Mutating a minibinder against a Chloroflexota antitoxin

Target, an antitoxin from Chloroflexota (possibly a single domain of it): MTTIYPILPISDLRYKTKEILNQVGDEPVVLTQRGRATAVLINFDTYNEMVRRLQALEEIRDEAIMLLAQANAQKLEFVDIDALAELYQEQLGEVLPTAHPA

Starting minibinder: DDFIDVLEKLLKSKKGKKKKVDFVLNILRAFHELLAEIEEAMRDPAESVKEILELLEKTEKKFKKLLKGIKKIIAAAFEAQDKSKKKKKKQ

The two are predicted to dock like this:
Amino acid sequence: MTTIYPILPISDLRYKTKEILNQVGDEPVVLTQRGRATAVLINFDTYNEMVRRLQALEEIRDEAIMLLAQANAQKLEFVDIDALAELYQEQLGEVLPTAHPA
Amino acid sequence: DDFIDVLEKLLKSKKGKKKKVDFVLNILRAFHELLAEIEEAMRDPAESVKEILELLEKTEKKFKKLLKGIKKIIAAAFEAQDKSKKKKKKQ
């Protein structure tokens, strides 16, 4: 899907400051210089939500690491490897292609 | 490509504890690579903010399901290990 943001030359910041800030409240604005994208203006609350969600993902990862490290450290034996492989393929198989022409 | 090569070698190894450790490490690597992909997408100022937020939400659902499944498998393994210890101590 192609993303289409408002694209404005950077010189518009001097003449349309309030208008541009109002636009940023609805969607990001791409600023160009000589036809090249050089900056993106993003709503402050939206940026903070992106950071907060990434931190939540990191916390889930860290909890999984702790569980797996504890299992490994205690030399846990009766781990159902087939169930782990199935869980891995079901949740992560889309992201990690199993077939690649190489 | 390197990640797929590691998975193939682990499946071919099939040696007891080494295979379990390597498989656990691959799950951790998959978590890391997904987060790295999201972080790279967030560095691209032309990338759609809406698409990034949707990716974060979809990835969070996948991570939660994976964590829940891992907890269940490990809990079952601990329960089986406790039963094994009770049988050995009674002998």

All structures and binding effects described here were computed, not measured.

Trial 1. Once L11G was introduced, binding was expected to stay level with that of the parent sequence, initially the starting design. Neither leucine nor glycine at this position in the binder's first helix made lasting contact with the target. New contacts elsewhere, including a hydrogen bond from the binder's Glu47 backbone to target Tyr5, brought no advantage, and the mutation was dropped.

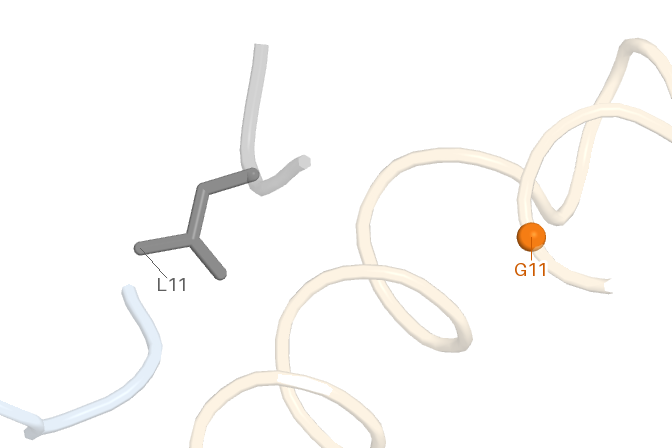
L11G, with the old binder overlaid on the new pose, the old side chain gray and the new residue orange; target residues, blue in close-ups, are too distant to appear. The close-ups each come from a single predicted structure, whose polar contacts are dashed; the description keeps to bonds found in a majority of the models.

Trial 2. With L67Q included, the binder was predicted to underperform the parent sequence. Binder Leu67, in the third helix, had nestled against target Ile60, Glu63 and Ala64, whereas the glutamine variant could not be placed reliably on the target. A polar amide probably suited this largely nonpolar patch poorly, and leucine stayed.

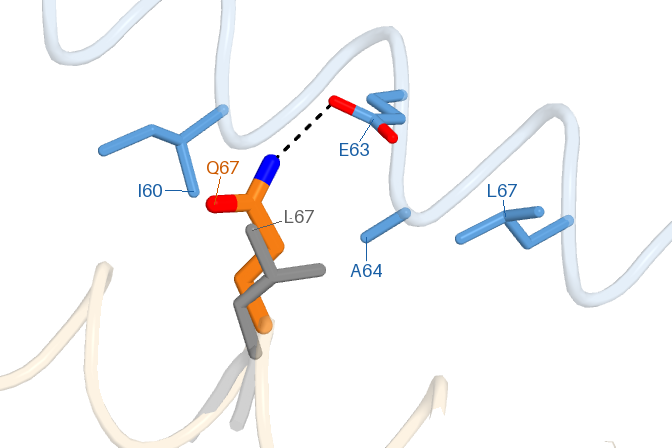
L67Q with target Ile60, Glu63, Ala64 and Leu67.

Trial 3. As a variant of the parent sequence, L7A was modelled as an equally effective binder. Leu7, in the binder's first helix, had no persistent target contact, and alanine only grazed target Ile65. There was apparently little to lose here, and the mutation was not kept.

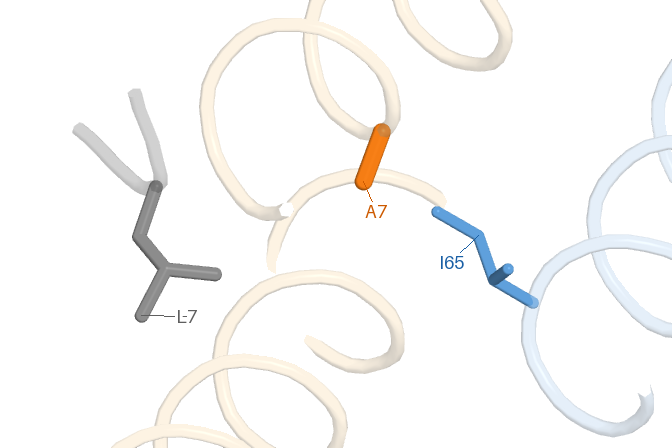
L7A with target Ile65, the old binder overlaid on the new pose.

Trial 4. Together, L7Y and F63L left predicted affinity about where it was. Tyrosine reached from the binder's first helix to target Ile65 and Ala69. In the third helix, Phe63 had touched target Leu57 and Ile60, while leucine touched Ile60 and Leu92. The two effects could have been small or could have cancelled; neither mutation was retained.

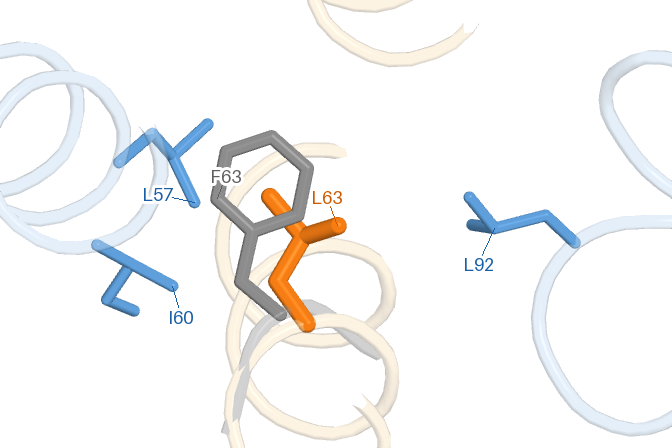
F63L with target Leu57, Ile60 and Leu92.

Trial 5. Against the parent sequence, I73L with A77I likely tied on predicted binding. In the binder's third helix, position 73 moved from target Ala83 and Leu84 to Leu87, while position 77 kept target Leu76 and Phe78 but exchanged Val79 for Leu84. The pose shifted, with contacts gained and lost elsewhere. The extra bulk seemed to rearrange the packing without improving it, so the pair was set aside.

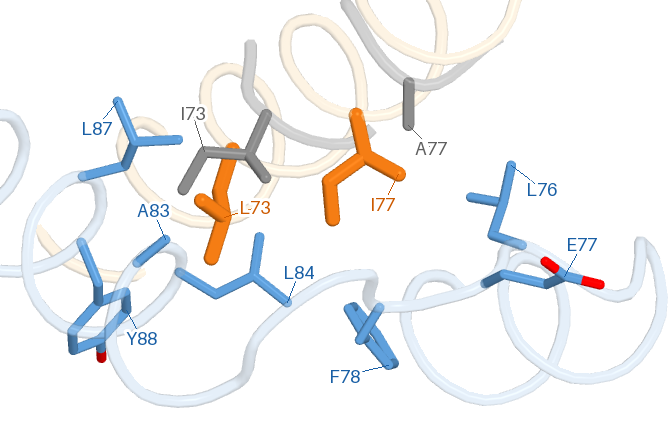
I73L and A77I with target Leu76, Phe78, Ala83, Leu84 and Leu87.

Trial 6. The Q81L variant probably bound about equally well, according to the prediction. Gln81, late in the binder's third helix, had lain against target Leu76 and Phe78; leucine touched only Phe78. A more hydrophobic side chain offered no evident benefit beside this target loop, and glutamine remained.

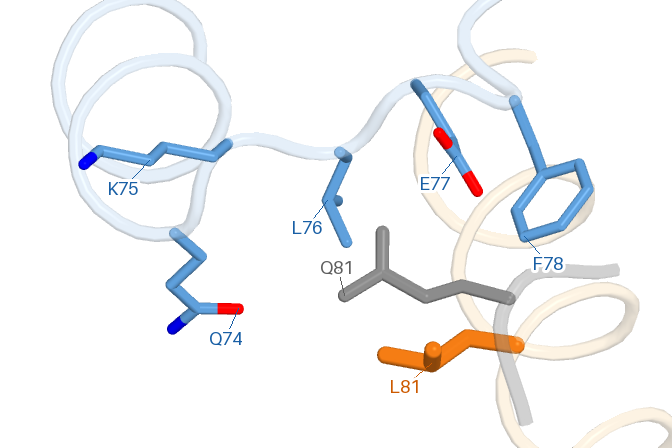
Q81L with the target stretch from Gln74 to Phe78.

Trial 7. Once L66F was in place, binding was expected to match the parent sequence. Leu66, in the binder's third helix, had contacted target Leu87 and Leu92, and the ring added Leu84 and Tyr88. Binder Ala30 meanwhile lost its contact with target Tyr88, which may have offset the gain. The mutation was not adopted.

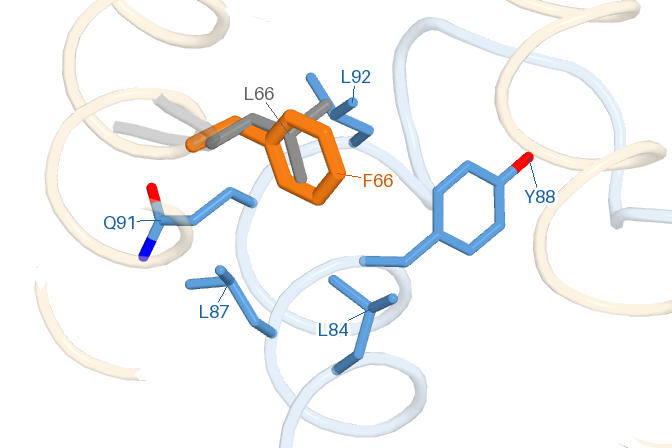
L66F with target Leu84, Leu87, Tyr88, Gln91 and Leu92.

Trial 8. With I27M present, the binder was predicted to track the parent sequence closely. Ile27, in the binder's second helix, had only brushed target Leu68, Leu84 and Tyr88, and methionine held no stable contact. Those light touches apparently contributed little, and the parent sequence was unchanged.

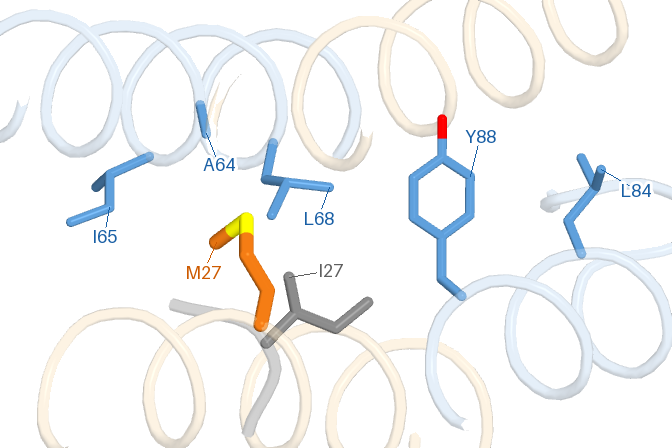
I27M with target Ala64, Ile65, Leu68, Leu84 and Tyr88.

Trial 9. As a variant of the parent sequence, L56Q was a stronger predicted binder. Leu56, in the binder's third helix, had rested on target Met50, Arg53 and Leu54. Glutamine retained the first two and added a hydrogen bond to the Met50 backbone. Binder Leu53 also gained packing and a backbone hydrogen bond with target Arg53, while binder Glu60 lost its salt bridge to that arginine. An amide that could both pack and hydrogen-bond plausibly suited this partly polar site, and L56Q entered the parent sequence.

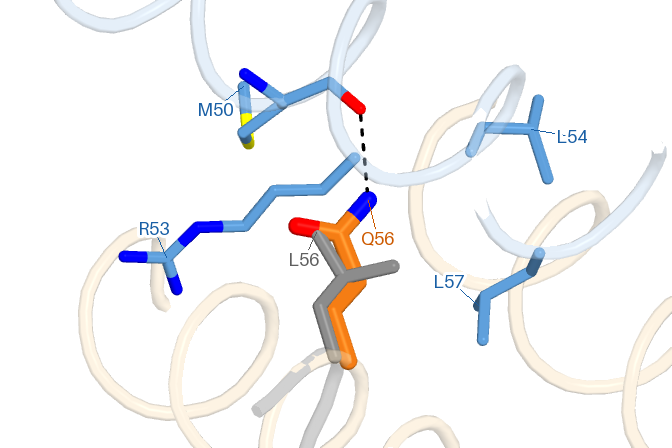
L56Q with target Met50, Arg53, Leu54 and Leu57.

Trial 10. P45Y sharply weakened predicted affinity. Pro45, in the loop between the binder's second and third helices, had barely reached target Tyr5, and the tyrosine variant yielded no dependable pose. So slight a contact did not explain the loss. Proline restricts the backbone and may have shaped the turn, or tyrosine may have been too large. Proline was kept.

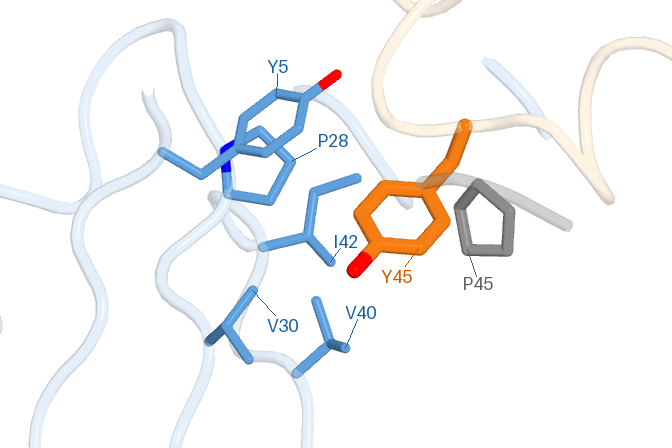
P45Y with target Tyr5, Pro28, Val30, Val40 and Ile42.

Trial 11. Against the parent sequence, I73Y with Q81S likely lost on predicted binding. In the binder's third helix, tyrosine gave up target Ala83, kept Leu84, reached Phe78 and Asp80, and hydrogen-bonded to the backbones of Val79 and Asp80. Serine lost the glutamine's contacts with target Leu76 and Phe78, and binder Ala77 and Ala80 each lost a contact with the same loop. Lost packing may have outweighed the new hydrogen bonds, but neither mutation could be blamed alone. Both were discarded.

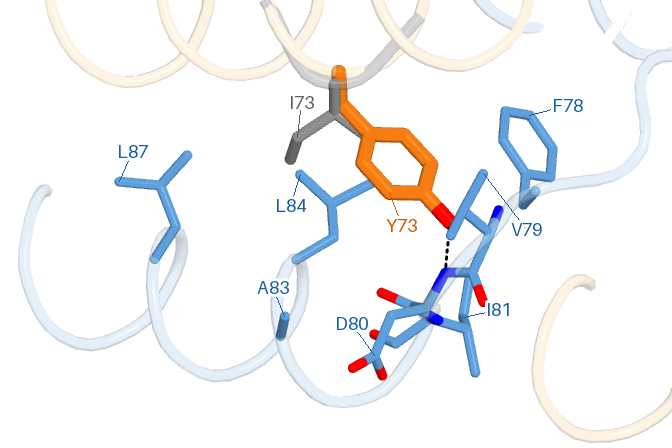
I73Y with target Phe78, Val79, Asp80, Ile81, Ala83, Leu84 and Leu87.

Trial 12. The F23K variant probably bound about as well as the parent sequence in the model. Phe23, in the binder's second helix, had leaned on target Ile81 and Leu84. Lysine kept Ile81 and formed a salt bridge with target Asp82, perhaps an even exchange for the lost hydrophobic contact. It was not carried forward.

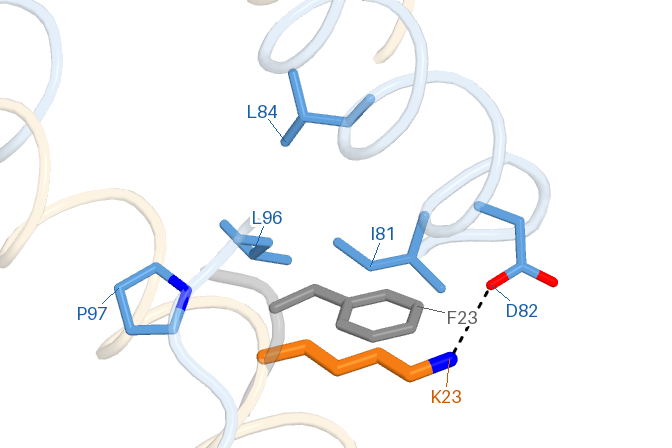
F23K with target Ile81, Asp82, Leu84, Leu96 and Pro97.

Trial 13. Once F31M was introduced, binding was expected to increase relative to the parent sequence. Phe31, in the binder's second helix, had contacted target Arg61 and Ala64. Methionine kept both and reached Ile60, while binder Leu28 gained contact with target Ala64. A slim, flexible chain probably fitted this helix face more closely than a rigid ring. F31M joined L56Q in the parent sequence.

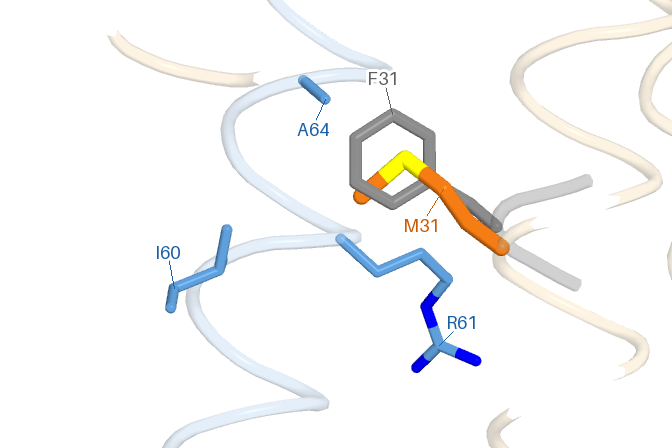
F31M with target Ile60, Arg61 and Ala64.

Trial 14. With I73T included, the binder was predicted to keep pace with the parent sequence. In the binder's third helix, threonine held on to target Leu84 and traded Ala83 for Phe78. Elsewhere, binder Lys18 gained a salt bridge to target Glu77, while binder Lys20 lost its hydrogen bond to the target's Leu76 backbone. A smaller, more polar residue seemed tolerable here but was not adopted.

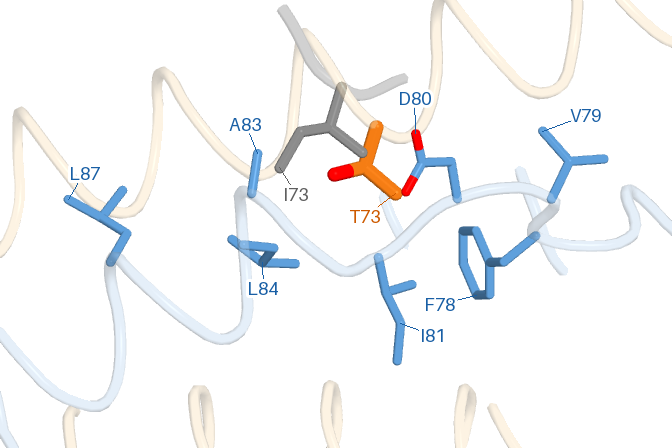
I73T with target Phe78, Ala83, Leu84 and their neighbours.

Trial 15. As a variant of the parent sequence, L34F with P45Y was a far weaker predicted binder. Leu34, in the binder's second helix, had touched target Val95, and the loop residue Pro45 had by now settled against target Val40. No trustworthy pose emerged for the variant. P45Y alone had been very damaging in trial 10 and could have accounted for this result, leaving the effect of L34F unknown. Both were rejected.

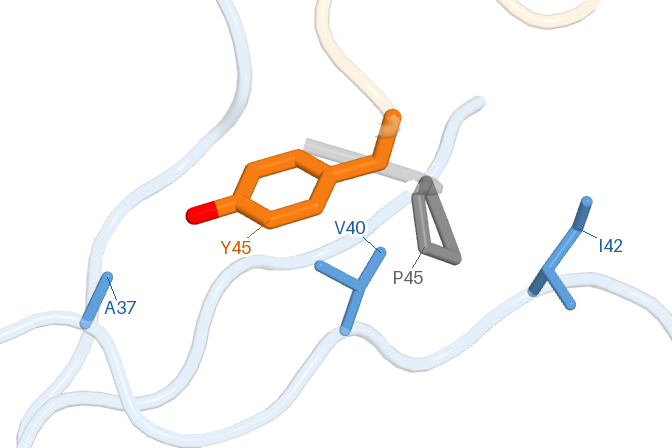
P45Y with target Ala37, Val40 and Ile42.

Trial 16. I73M left predicted affinity essentially as it was. Like threonine at this third-helix position, methionine contacted target Phe78 and Leu84 in place of isoleucine's Ala83 and Leu84. The similar outcomes of two such different side chains suggested a permissive site, and isoleucine stayed.

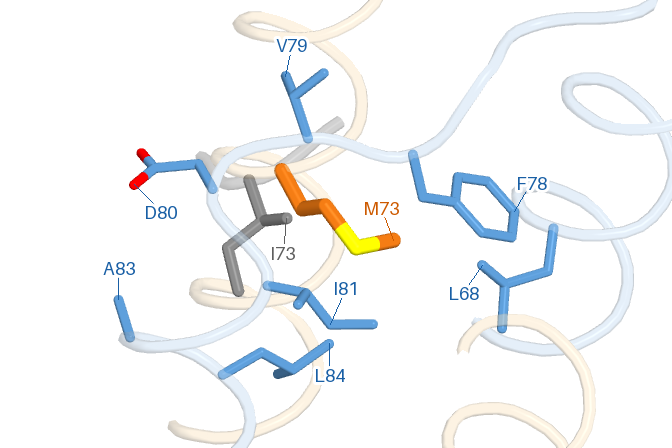
I73M with target Leu68, Phe78, Ala83, Leu84 and nearby residues.

Trial 17. Against the parent sequence, I70L likely tied on predicted binding. Ile70, in the binder's third helix, had sat against target Leu67 and Leu68, whereas leucine met Leu68 and Leu87. Either isomer apparently served in these hydrophobic surroundings, and the mutation was left out.

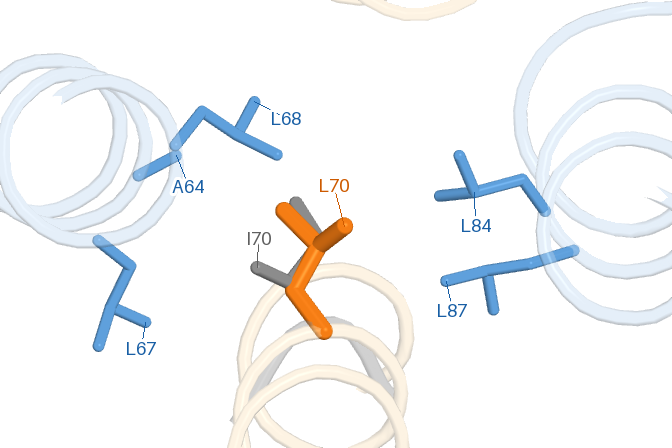
I70L with target Ala64, Leu67, Leu68, Leu84 and Leu87.

Trial 18. The L35S variant probably bound worse, by the prediction. Leu35, in the binder's second helix, had spanned target Leu57, Glu58 and Arg61, while serine only skimmed Leu54 and Arg61. The short, polar side chain presumably left Leu57 and the nonpolar stems of the charged residues poorly covered. Leucine was retained.

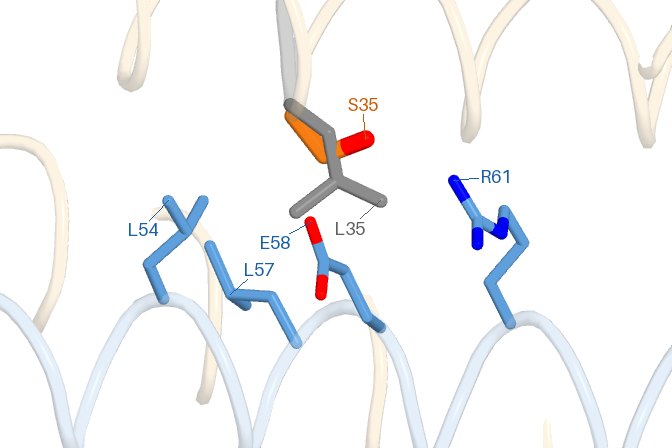
L35S with target Leu54, Leu57, Glu58 and Arg61.

Trial 19. Once F23H and L66V were combined, binding was expected to rise above that of the parent sequence. In the binder's second helix, histidine preserved the phenylalanine's contacts with target Ile81 and Ala85 and added Leu84. In the third, valine kept target Gln91 and Leu92 but released Leu87. Binder Asn26 newly met target Tyr88, and binder Ile70 met target Ala64. Smaller side chains may have let the helices settle closer, although neither mutation was tried alone. Both were kept.

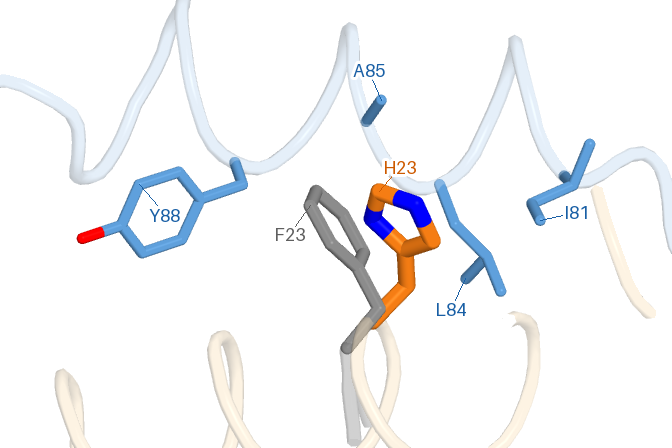
F23H with target Ile81, Leu84, Ala85 and Tyr88.

The best design overall carried L56Q, F31M, F23H and L66V. It had a confidently modelled interface and was predicted to bind far better than the starting design.

Final minibinder: DDFIDVLEKLLKSKKGKKKKVDHVLNILRAMHELLAEIEEAMRDPAESVKEILELQEKTEKKFKKVLKGIKKIIAAAFEAQDKSKKKKKKQ

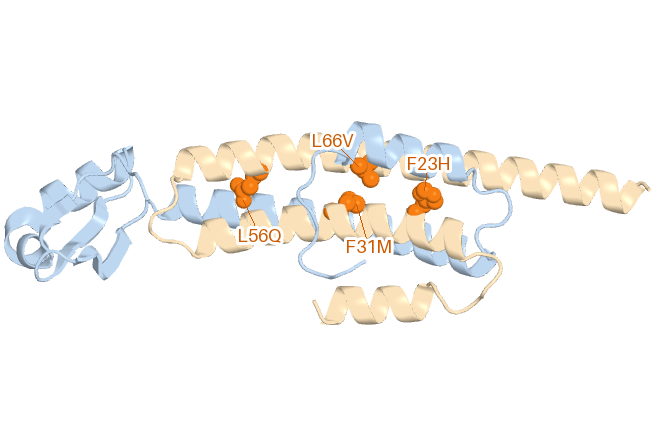
The whole final complex, with the target pale blue, the binder pale orange and side chains differing from the start as orange spheres.

The predictions favored a binder whose second and third helices covered the target's helical surface from Met50 to Leu68 and also engaged its Phe78 loop and the stretch from Ile81 to Val95. The clearest preferences lay along the first of these. Binder position 35 favored leucine against target Leu57 and Arg61, position 67 leucine against Ile60 and Ala64, and position 31 flexible methionine against Ile60, Arg61 and Ala64. Position 56 favored glutamine, which could both pack and hydrogen-bond to the target's Met50 backbone. Near target Ile81 and Leu92, His23 and Val66 were favored as a pair, and the binder's loop did best with Pro45.

The changes to avoid, on these predictions, were serine at binder position 35, glutamine at 67, tyrosine at 45, and Tyr73 combined with Ser81. Positions 7, 11, 27 and 70 tolerated the substitutions tried, as did 73 with threonine or methionine. Added bulk or a new salt bridge did not by itself improve predicted binding; the gains appeared to come from closer fit and suitably placed hydrogen bonds.